# Fitting a nanobody to the helical face of a histidine kinase

This site asks a binder to cover exposed hydrocarbon while also satisfying the acidic side chains beside it. The target is a signal transduction histidine kinase dimerisation/phosphoacceptor domain-containing protein from Candidatus Marinimicrobia, possibly just one domain of it. The structures and binding effects described here, however plausible, are computed predictions and have not been measured.

Target sequence: MNNSSKSEENSISAEEHVSFVKLAQKVSHDLNNILFPILTGSELILENQSDKELIRECASDINEAVEKAIKILNDFIAKTQSITTKRNL

Starting nanobody: QVQLQESGGGLVQAGGSLRLSCVASGRIPSSNRMVWFRQAPGKERKFVAAIIGSSGYYAESVKGRFTISRDNAKNTVHLQMNSLKPEDTAVYYCHSWDRTTQDVYWGKGTQVTVSS

Modelled complex:
Amino acid sequence: MNNSSKSEENSISAEEHVSFVKLAQKVSHDLNNILFPILTGSELILENQSDKELIRECASDINEAVEKAIKILNDFIAKTQSITTKRNL
Amino acid sequence: QVQLQESGGGLVQAGGSLRLSCVASGRIPSSNRMVWFRQAPGKERKFVAAIIGSSGYYAESVKGRFTISRDNAKNTVHLQMNSLKPEDTAVYYCHSWDRTTQDVYWGKGTQVTVSS
């Protein structure tokens, strides 16, 4: 199996490497920020199962946070795919 | 941007009490929730208590022992911790998030150590 030509085609410049690391750091930070409101909302629901208005608020908050997390991930995937496509063209 | 600063941690014997404070700098929208988390060595951060309006909500492990309260004039949230147990030993973090923008803020944490 000869993978050396694929390896060279997939190598990235130092400038591209720094850019990817910054993107990954931002995505990680943004996801961590979204995950703790989800955790808080789920804990509130679990500990207060008779408070229907609180449960509705928390479920709404969780849903909105999950939608934002999905968008963050999809944007990340698109940006990384753009980098890969440039190299393969 | 909101900055959070915890204080009031320390070393206390089992059965004792501590009062933690979290002072917010900058504007805190009314839509923000104020939450305490704690992290024992080698463990994940775990929910302790939240305040919404004037109502406190608690993890089962602290119900009846801890009381969360708010002083809006001073932009401060308190956690009164009574009947402390060695298993309450952790770094306690003040946490806030804006329900509208979903911006999240953390304090640096304050150490609570409960000796037996």

Numbering runs sequentially along each chain, not by an antibody scheme. Initially, the binder's framework aromatics cover target F36, L39 and E43, CDR2 lies over target L44 and L54, and arginines in CDR1 and CDR3 meet target E57 and D61. Each step edits the template, meaning the best binder so far.

## 1. Position 97

The edit is W to M at position 97, where the CDR3 tryptophan rests against target P37 and D61. Compared with the template, it is predicted to reduce affinity. No reliable pose emerges, but a flexible methionine may be a poor substitute for the broad, rigid indole. The template stays.

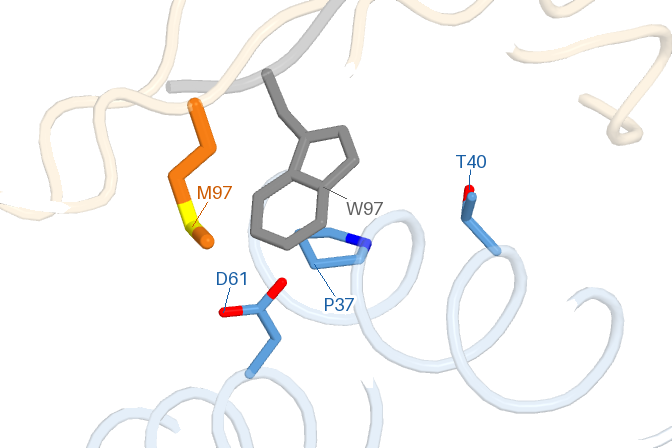
W to M at position 97 near target P37, T40 and D61, with the old side chain gray, the new one orange and target residues blue. In every panel, a dashed line is a polar contact in that particular model; the text goes by what most predictions agree on, which may be fewer bonds.

## 2. Positions 97 and 102

W to L at position 97 comes with Q to N at position 102, whose glutamine only grazes target I34, E64, A65 and K68. Relative to the template, this variant is expected to bind far worse. Its placement is uncertain. Losing the indole may again matter, though the shorter amide could contribute, and neither edit is kept.

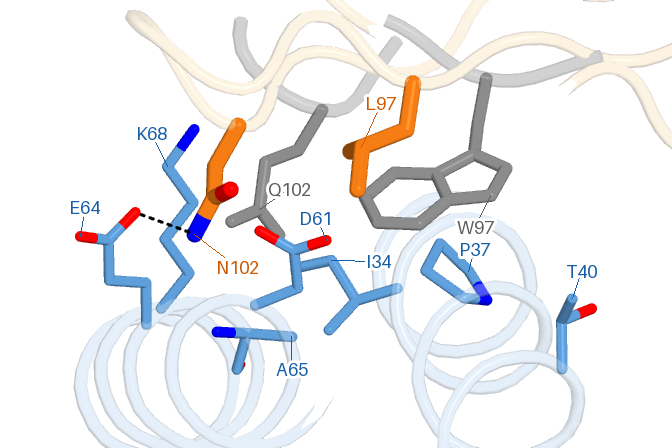
W to L at position 97 and Q to N at position 102, with target P37, D61, E64 and K68.

## 3. Positions 57 and 59

The edits are Y to F at position 57 and A to S at position 59, both in CDR2. The tyrosine lies against target L44, N48 and L54, while the alanine brushes target E47. The binder's predicted hold is weaker, with no dependable pose. The missing tyrosine hydroxyl is one possible cause, but the edits cannot be separated. Both are dropped.

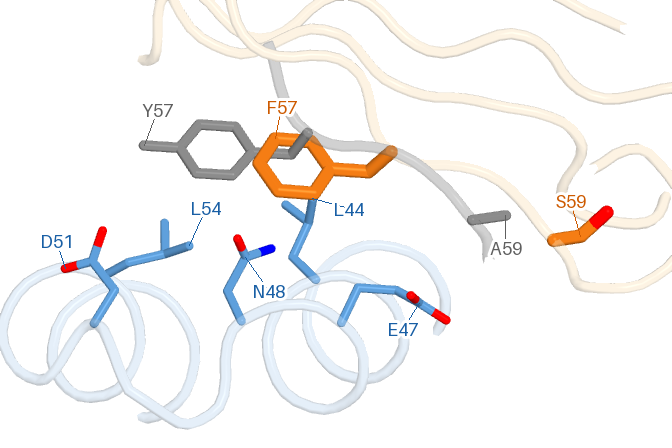
Y to F at position 57 and A to S at position 59, with target L44, E47, N48 and L54.

## 4. Position 57

Y to L at position 57 replaces the same ring over target L44, N48 and L54. With it in place, the target is predicted to be engaged less well than by the template, which stays. The geometry is unresolved, but hydrocarbon alone appears insufficient here, perhaps because the target's leucines border polar residues.

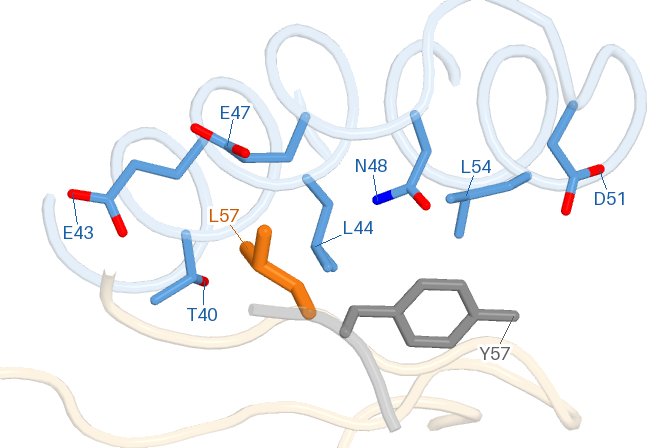
Y to L at position 57, with target L44, E47, N48 and L54.

## 5. Positions 97 and 99

W to Y at position 97 changes the ring on target P37 and D61. R to P at position 99 replaces an arginine that leans on target E57 and forms a salt bridge with target D61. Following these edits, the modelled complex is less stable and has no trustworthy pose. Proline removes a charge and restricts the backbone, so tyrosine cannot be judged separately. Neither is retained.

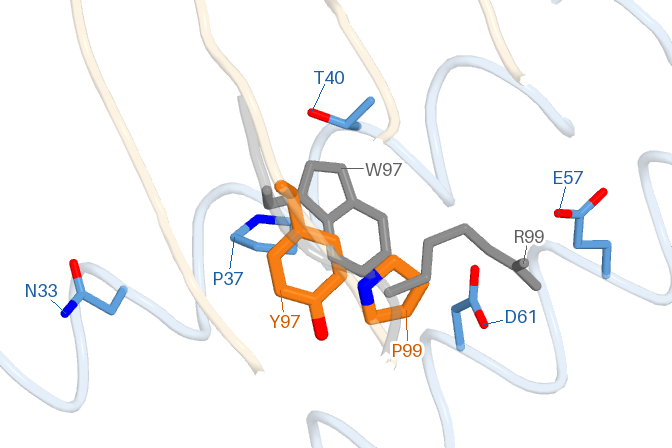
W to Y at position 97 and R to P at position 99, with target P37, E57 and D61.

## 6. Positions 35, 97 and 99

V to D at position 35 alters a CDR1 contact with target T40. It accompanies W to V at position 97 and R to N at position 99, which together cover target P37, E57 and D61. The set is predicted to reduce affinity sharply and is discarded. No pose is convincing, but shrinking the packing surface while making the binder more negative plausibly suits this acidic face poorly.

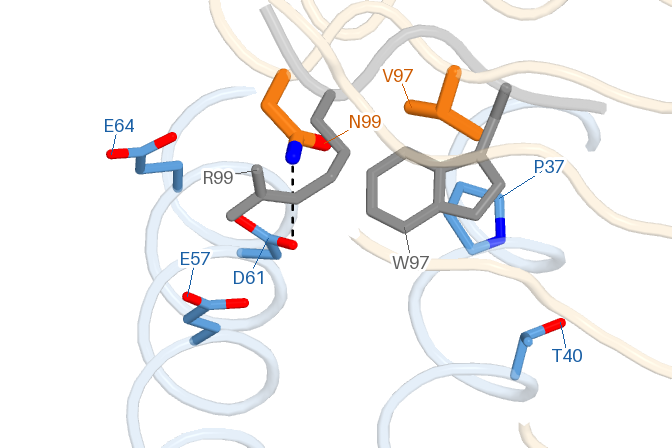
W to V at position 97 and R to N at position 99, with target P37, T40, E57 and D61.

## 7. Positions 33, 52 and 58

The edits are R to K at position 33, I to Y at position 52 and Y to F at position 58. The arginine pairs with target E57 and D61, the isoleucine skims target L44 and L54, and the tyrosine scarcely reaches target E47. This variant is predicted to bind better and becomes the template.

Binder K33 preserves the salt bridges, Y52 settles against target L44, L54 and E57, and F58 makes no lasting contact. In CDR3, R99 gains packing on target S60 and E64, and Q102 hydrogen-bonds to the target's E64 backbone. Fuller coverage of the leucines is an attractive explanation, although no edit is isolated.

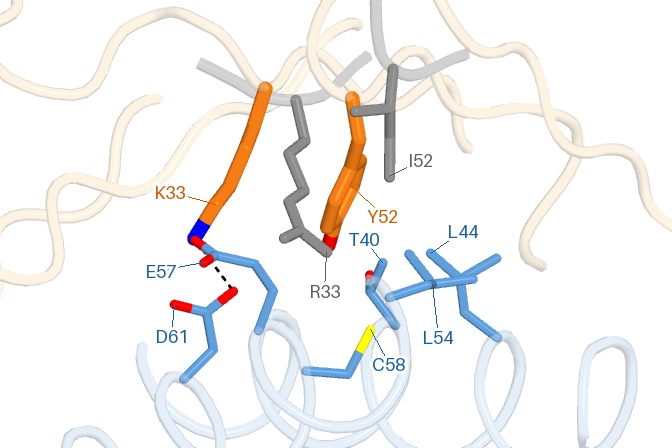
I to Y at position 52 and R to K at position 33, with target L44, L54, E57 and D61.

## 8. Positions 52, 53 and 97

Y to I at position 52 removes the ring on target L44, L54 and E57. G to P at position 53 changes a residue with no regular contact, and W to L at position 97 changes the cover on target P37 and D61. The predicted hold is much weaker, and no clear pose forms. Lost aromatic surface and a stiffened CDR2 could both contribute. The template stands.

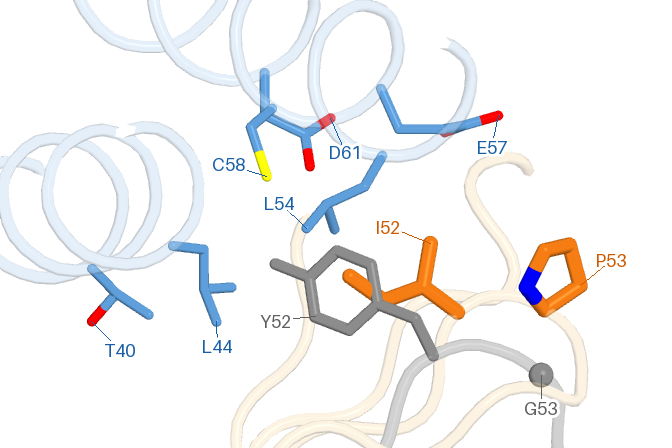
Y to I at position 52 and G to P at position 53, with target L44, L54 and E57.

## 9. Position 57

Y to S at position 57 takes the ring away from target L44, N48 and L54. The target is predicted to be engaged about as well as by the template, which is kept.

Serine packs against target L44 and E47 and hydrogen-bonds to E47 and the E43 backbone. Binder S55 also gains a hydrogen bond to target D51. These polar contacts may repay the lost ring, suggesting that a hydroxyl matters more than bulk here.

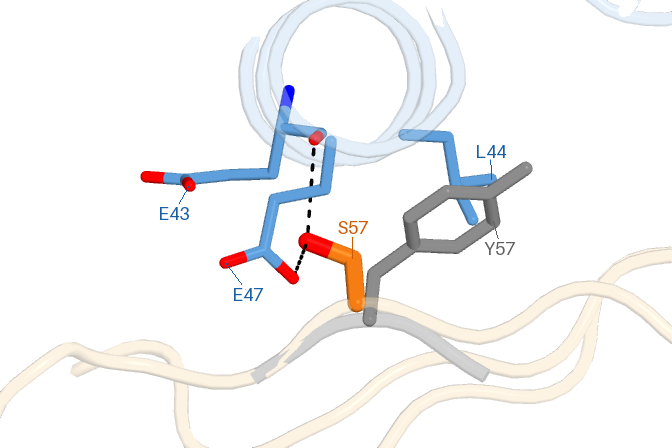
Y to S at position 57 near target E43, L44 and E47, with the old binder laid onto the new pose.

## 10. Positions 56 and 57

G to L at position 56, where glycine has no stable target contact, joins Y to S at position 57, again replacing the ring on target L44, N48 and L54. Following these edits, the modelled complex is more stable, and this becomes the template.

Binder S57 repeats its hydrogen bonds, and the L56 backbone bonds to target N48. Binder Y52 gains contact with target C58 and D61, while K33 loses its salt bridge to target E57. Since serine alone changes little, leucine probably makes the difference in this pairing, perhaps by shaping the loop.

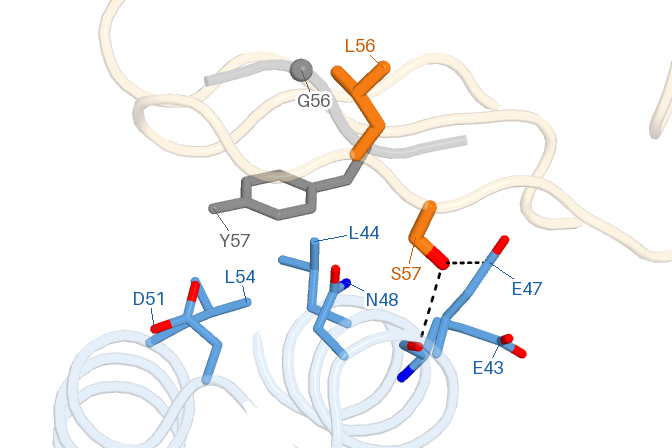
G to L at position 56 and Y to S at position 57, with target E43, L44, E47 and N48.

## 11. Positions 52, 55 and 58

The edits are Y to W at position 52, S to D at position 55 and F to L at position 58. The tyrosine covers target L44, L54, E57 and C58 and hydrogen-bonds to D61. The serine bonds to target D51 and touches L54, and the phenylalanine backbone bonds to target E47. Together, the edits are predicted to reduce affinity and are set aside.

Binder W52 retains only the leucine contacts, D55 disengages, and L58 just grazes target E47. The bond from binder L56 to target N48 also disappears. Repulsion from target D51 or the bulkier ring may displace CDR2.

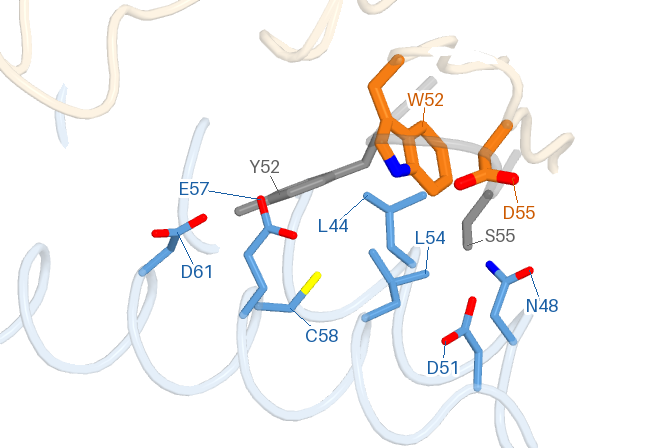
Y to W at position 52 and S to D at position 55, with target L44, D51, L54 and D61.

## 12. Position 32

N to T at position 32 changes a CDR1 residue with no persistent target contact. Relative to the template, the variant is predicted to bind better, so the edit is carried forward.

Threonine makes no steady contact either. Binder K33 gains packing on target L44, and Y52 trades packing on target E57 for a hydrogen bond to it. The contacts do not clearly explain the gain, which may come from loop shape.

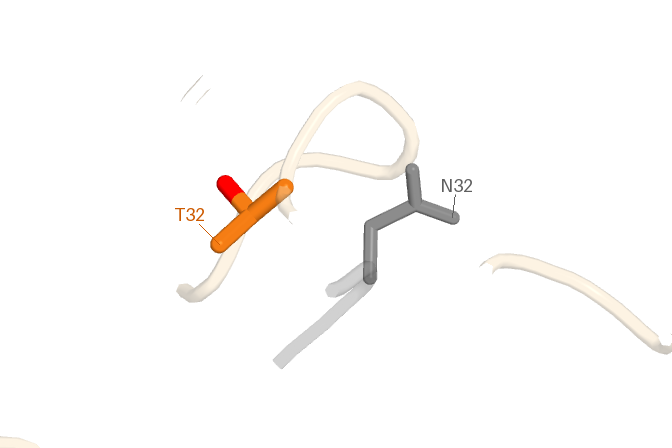
N to T at position 32, with the old binder laid onto the new pose and no target residue close enough to draw.

## 13. Positions 55, 57 and 104

The edits are S to Y at position 55, S to L at position 57 and V to W at position 104. Binder S55 now only brushes target L44, N48, D51 and L54. S57 touches target E43, L44 and E47 and bonds to the E43 backbone, while V104 rests on target N33. The predicted hold is weaker, so the template stays.

Binder Y55 packs more fully and bonds to target D51, and W104 also reaches target I34. However, binder L57 lacks serine's hydrogen bond, and K33 loses its salt bridge to target D61. Added bulk seems not to repay these polar losses.

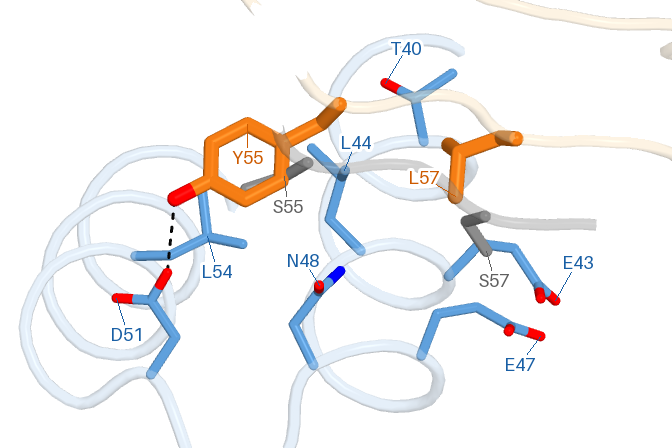
S to Y at position 55 and S to L at position 57, with target E43, L44, N48 and D51.

## 14. Position 30

S to D at position 30 adds a charge at a CDR1 site with no steady target contact. The target is predicted to be engaged about as well as by the template, which remains. Aspartate also stays clear of the target, probably leaving its charge in solvent.

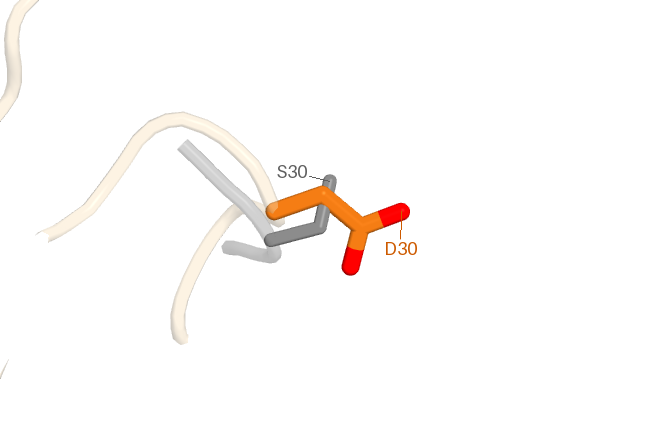
S to D at position 30, with no target residue close enough to draw.

## 15. Position 54

S to E at position 54 changes a CDR2 residue that has no regular partner on the target. The modelled complex is about equally stable, and the edit is not adopted. Glutamate finds no partner either, suggesting that acid is tolerated away from the contact surface.

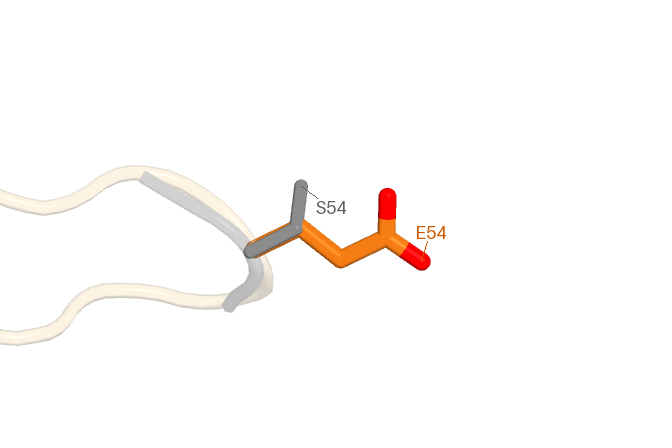
S to E at position 54, with no target residue near enough to show.

## 16. Position 102

Q to Y at position 102 replaces a glutamine that now hydrogen-bonds to target K68. It is predicted to reduce affinity greatly and is not kept. Tyrosine lies against target E64 and loses the K68 bond. Glutamine's reach and amide may suit this charged edge, although one lost bond hardly explains so large a drop.

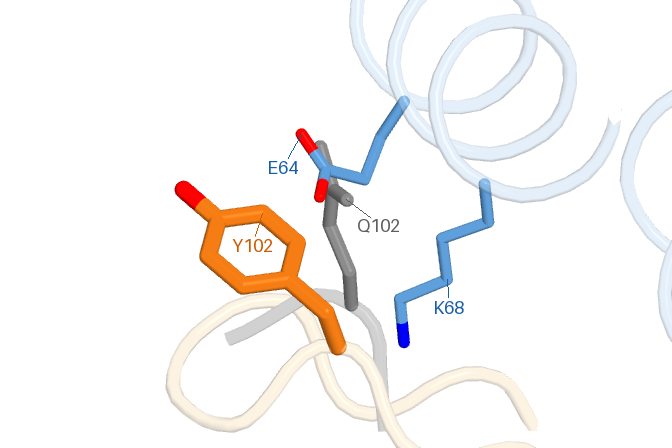
Q to Y at position 102 near target E64 and K68, with the old binder laid onto the new pose.

## 17. Positions 57 and 58

S to N at position 57 replaces the serine nestled against target E43, L44 and E47 and bonded to the E43 backbone. F to Y at position 58 alters a ring that grazes target E47. This variant is expected to bind far worse than the template, which stays. No credible pose emerges. Asparagine may not fit serine's niche, but the tyrosine's share is unknown.

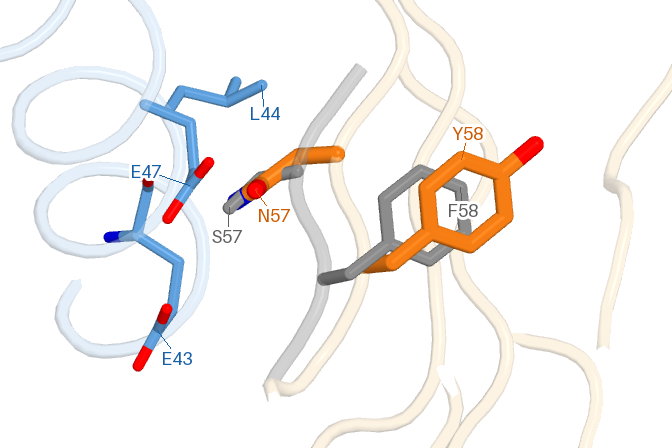
S to N at position 57 and F to Y at position 58, with target E43, L44 and E47.

## What the target favors

The best design comes from step 12 and carries T32, K33, Y52, L56, S57 and F58. It is predicted to bind far better than the starting nanobody, with moderate confidence in the interface.

Final nanobody: QVQLQESGGGLVQAGGSLRLSCVASGRIPSSTKMVWFRQAPGKERKFVAAIYGSSLSFAESVKGRFTISRDNAKNTVHLQMNSLKPEDTAVYYCHSWDRTTQDVYWGKGTQVTVSS

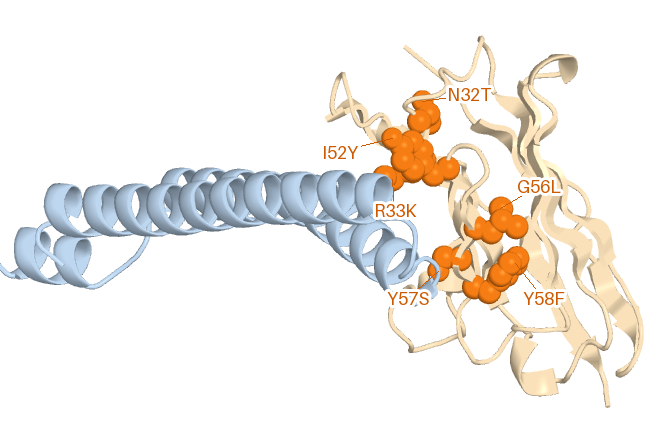
The whole final complex, with the target pale blue, the binder pale orange and side chains that differ from the start as orange spheres.

The predictions favor aromatic cover on the target's hydrophobic patches: binder W97 on target P37, and binder Y52 on target L44 and L54, with its hydroxyl reaching E57. Binder F37, R45, F47 and W106 cover target F36, L39 and E43, though these framework positions are untested.

Around that core, the models favor positive binder residues at 33 and 99 facing target D61, and glutamine at 102 for target K68. In CDR2 they favor a small hydroxyl at 57, bonded to the target's E43 backbone, paired with leucine at 56. Threonine at 32 appears to help indirectly.

The predictions argue against replacing binder W97, putting leucine at 57 or tyrosine at 102, and trading polar contacts for bulk. Added acid appears tolerated at binder positions 30 and 54, but is suspect at 35 and 55, where it is seen only alongside other edits.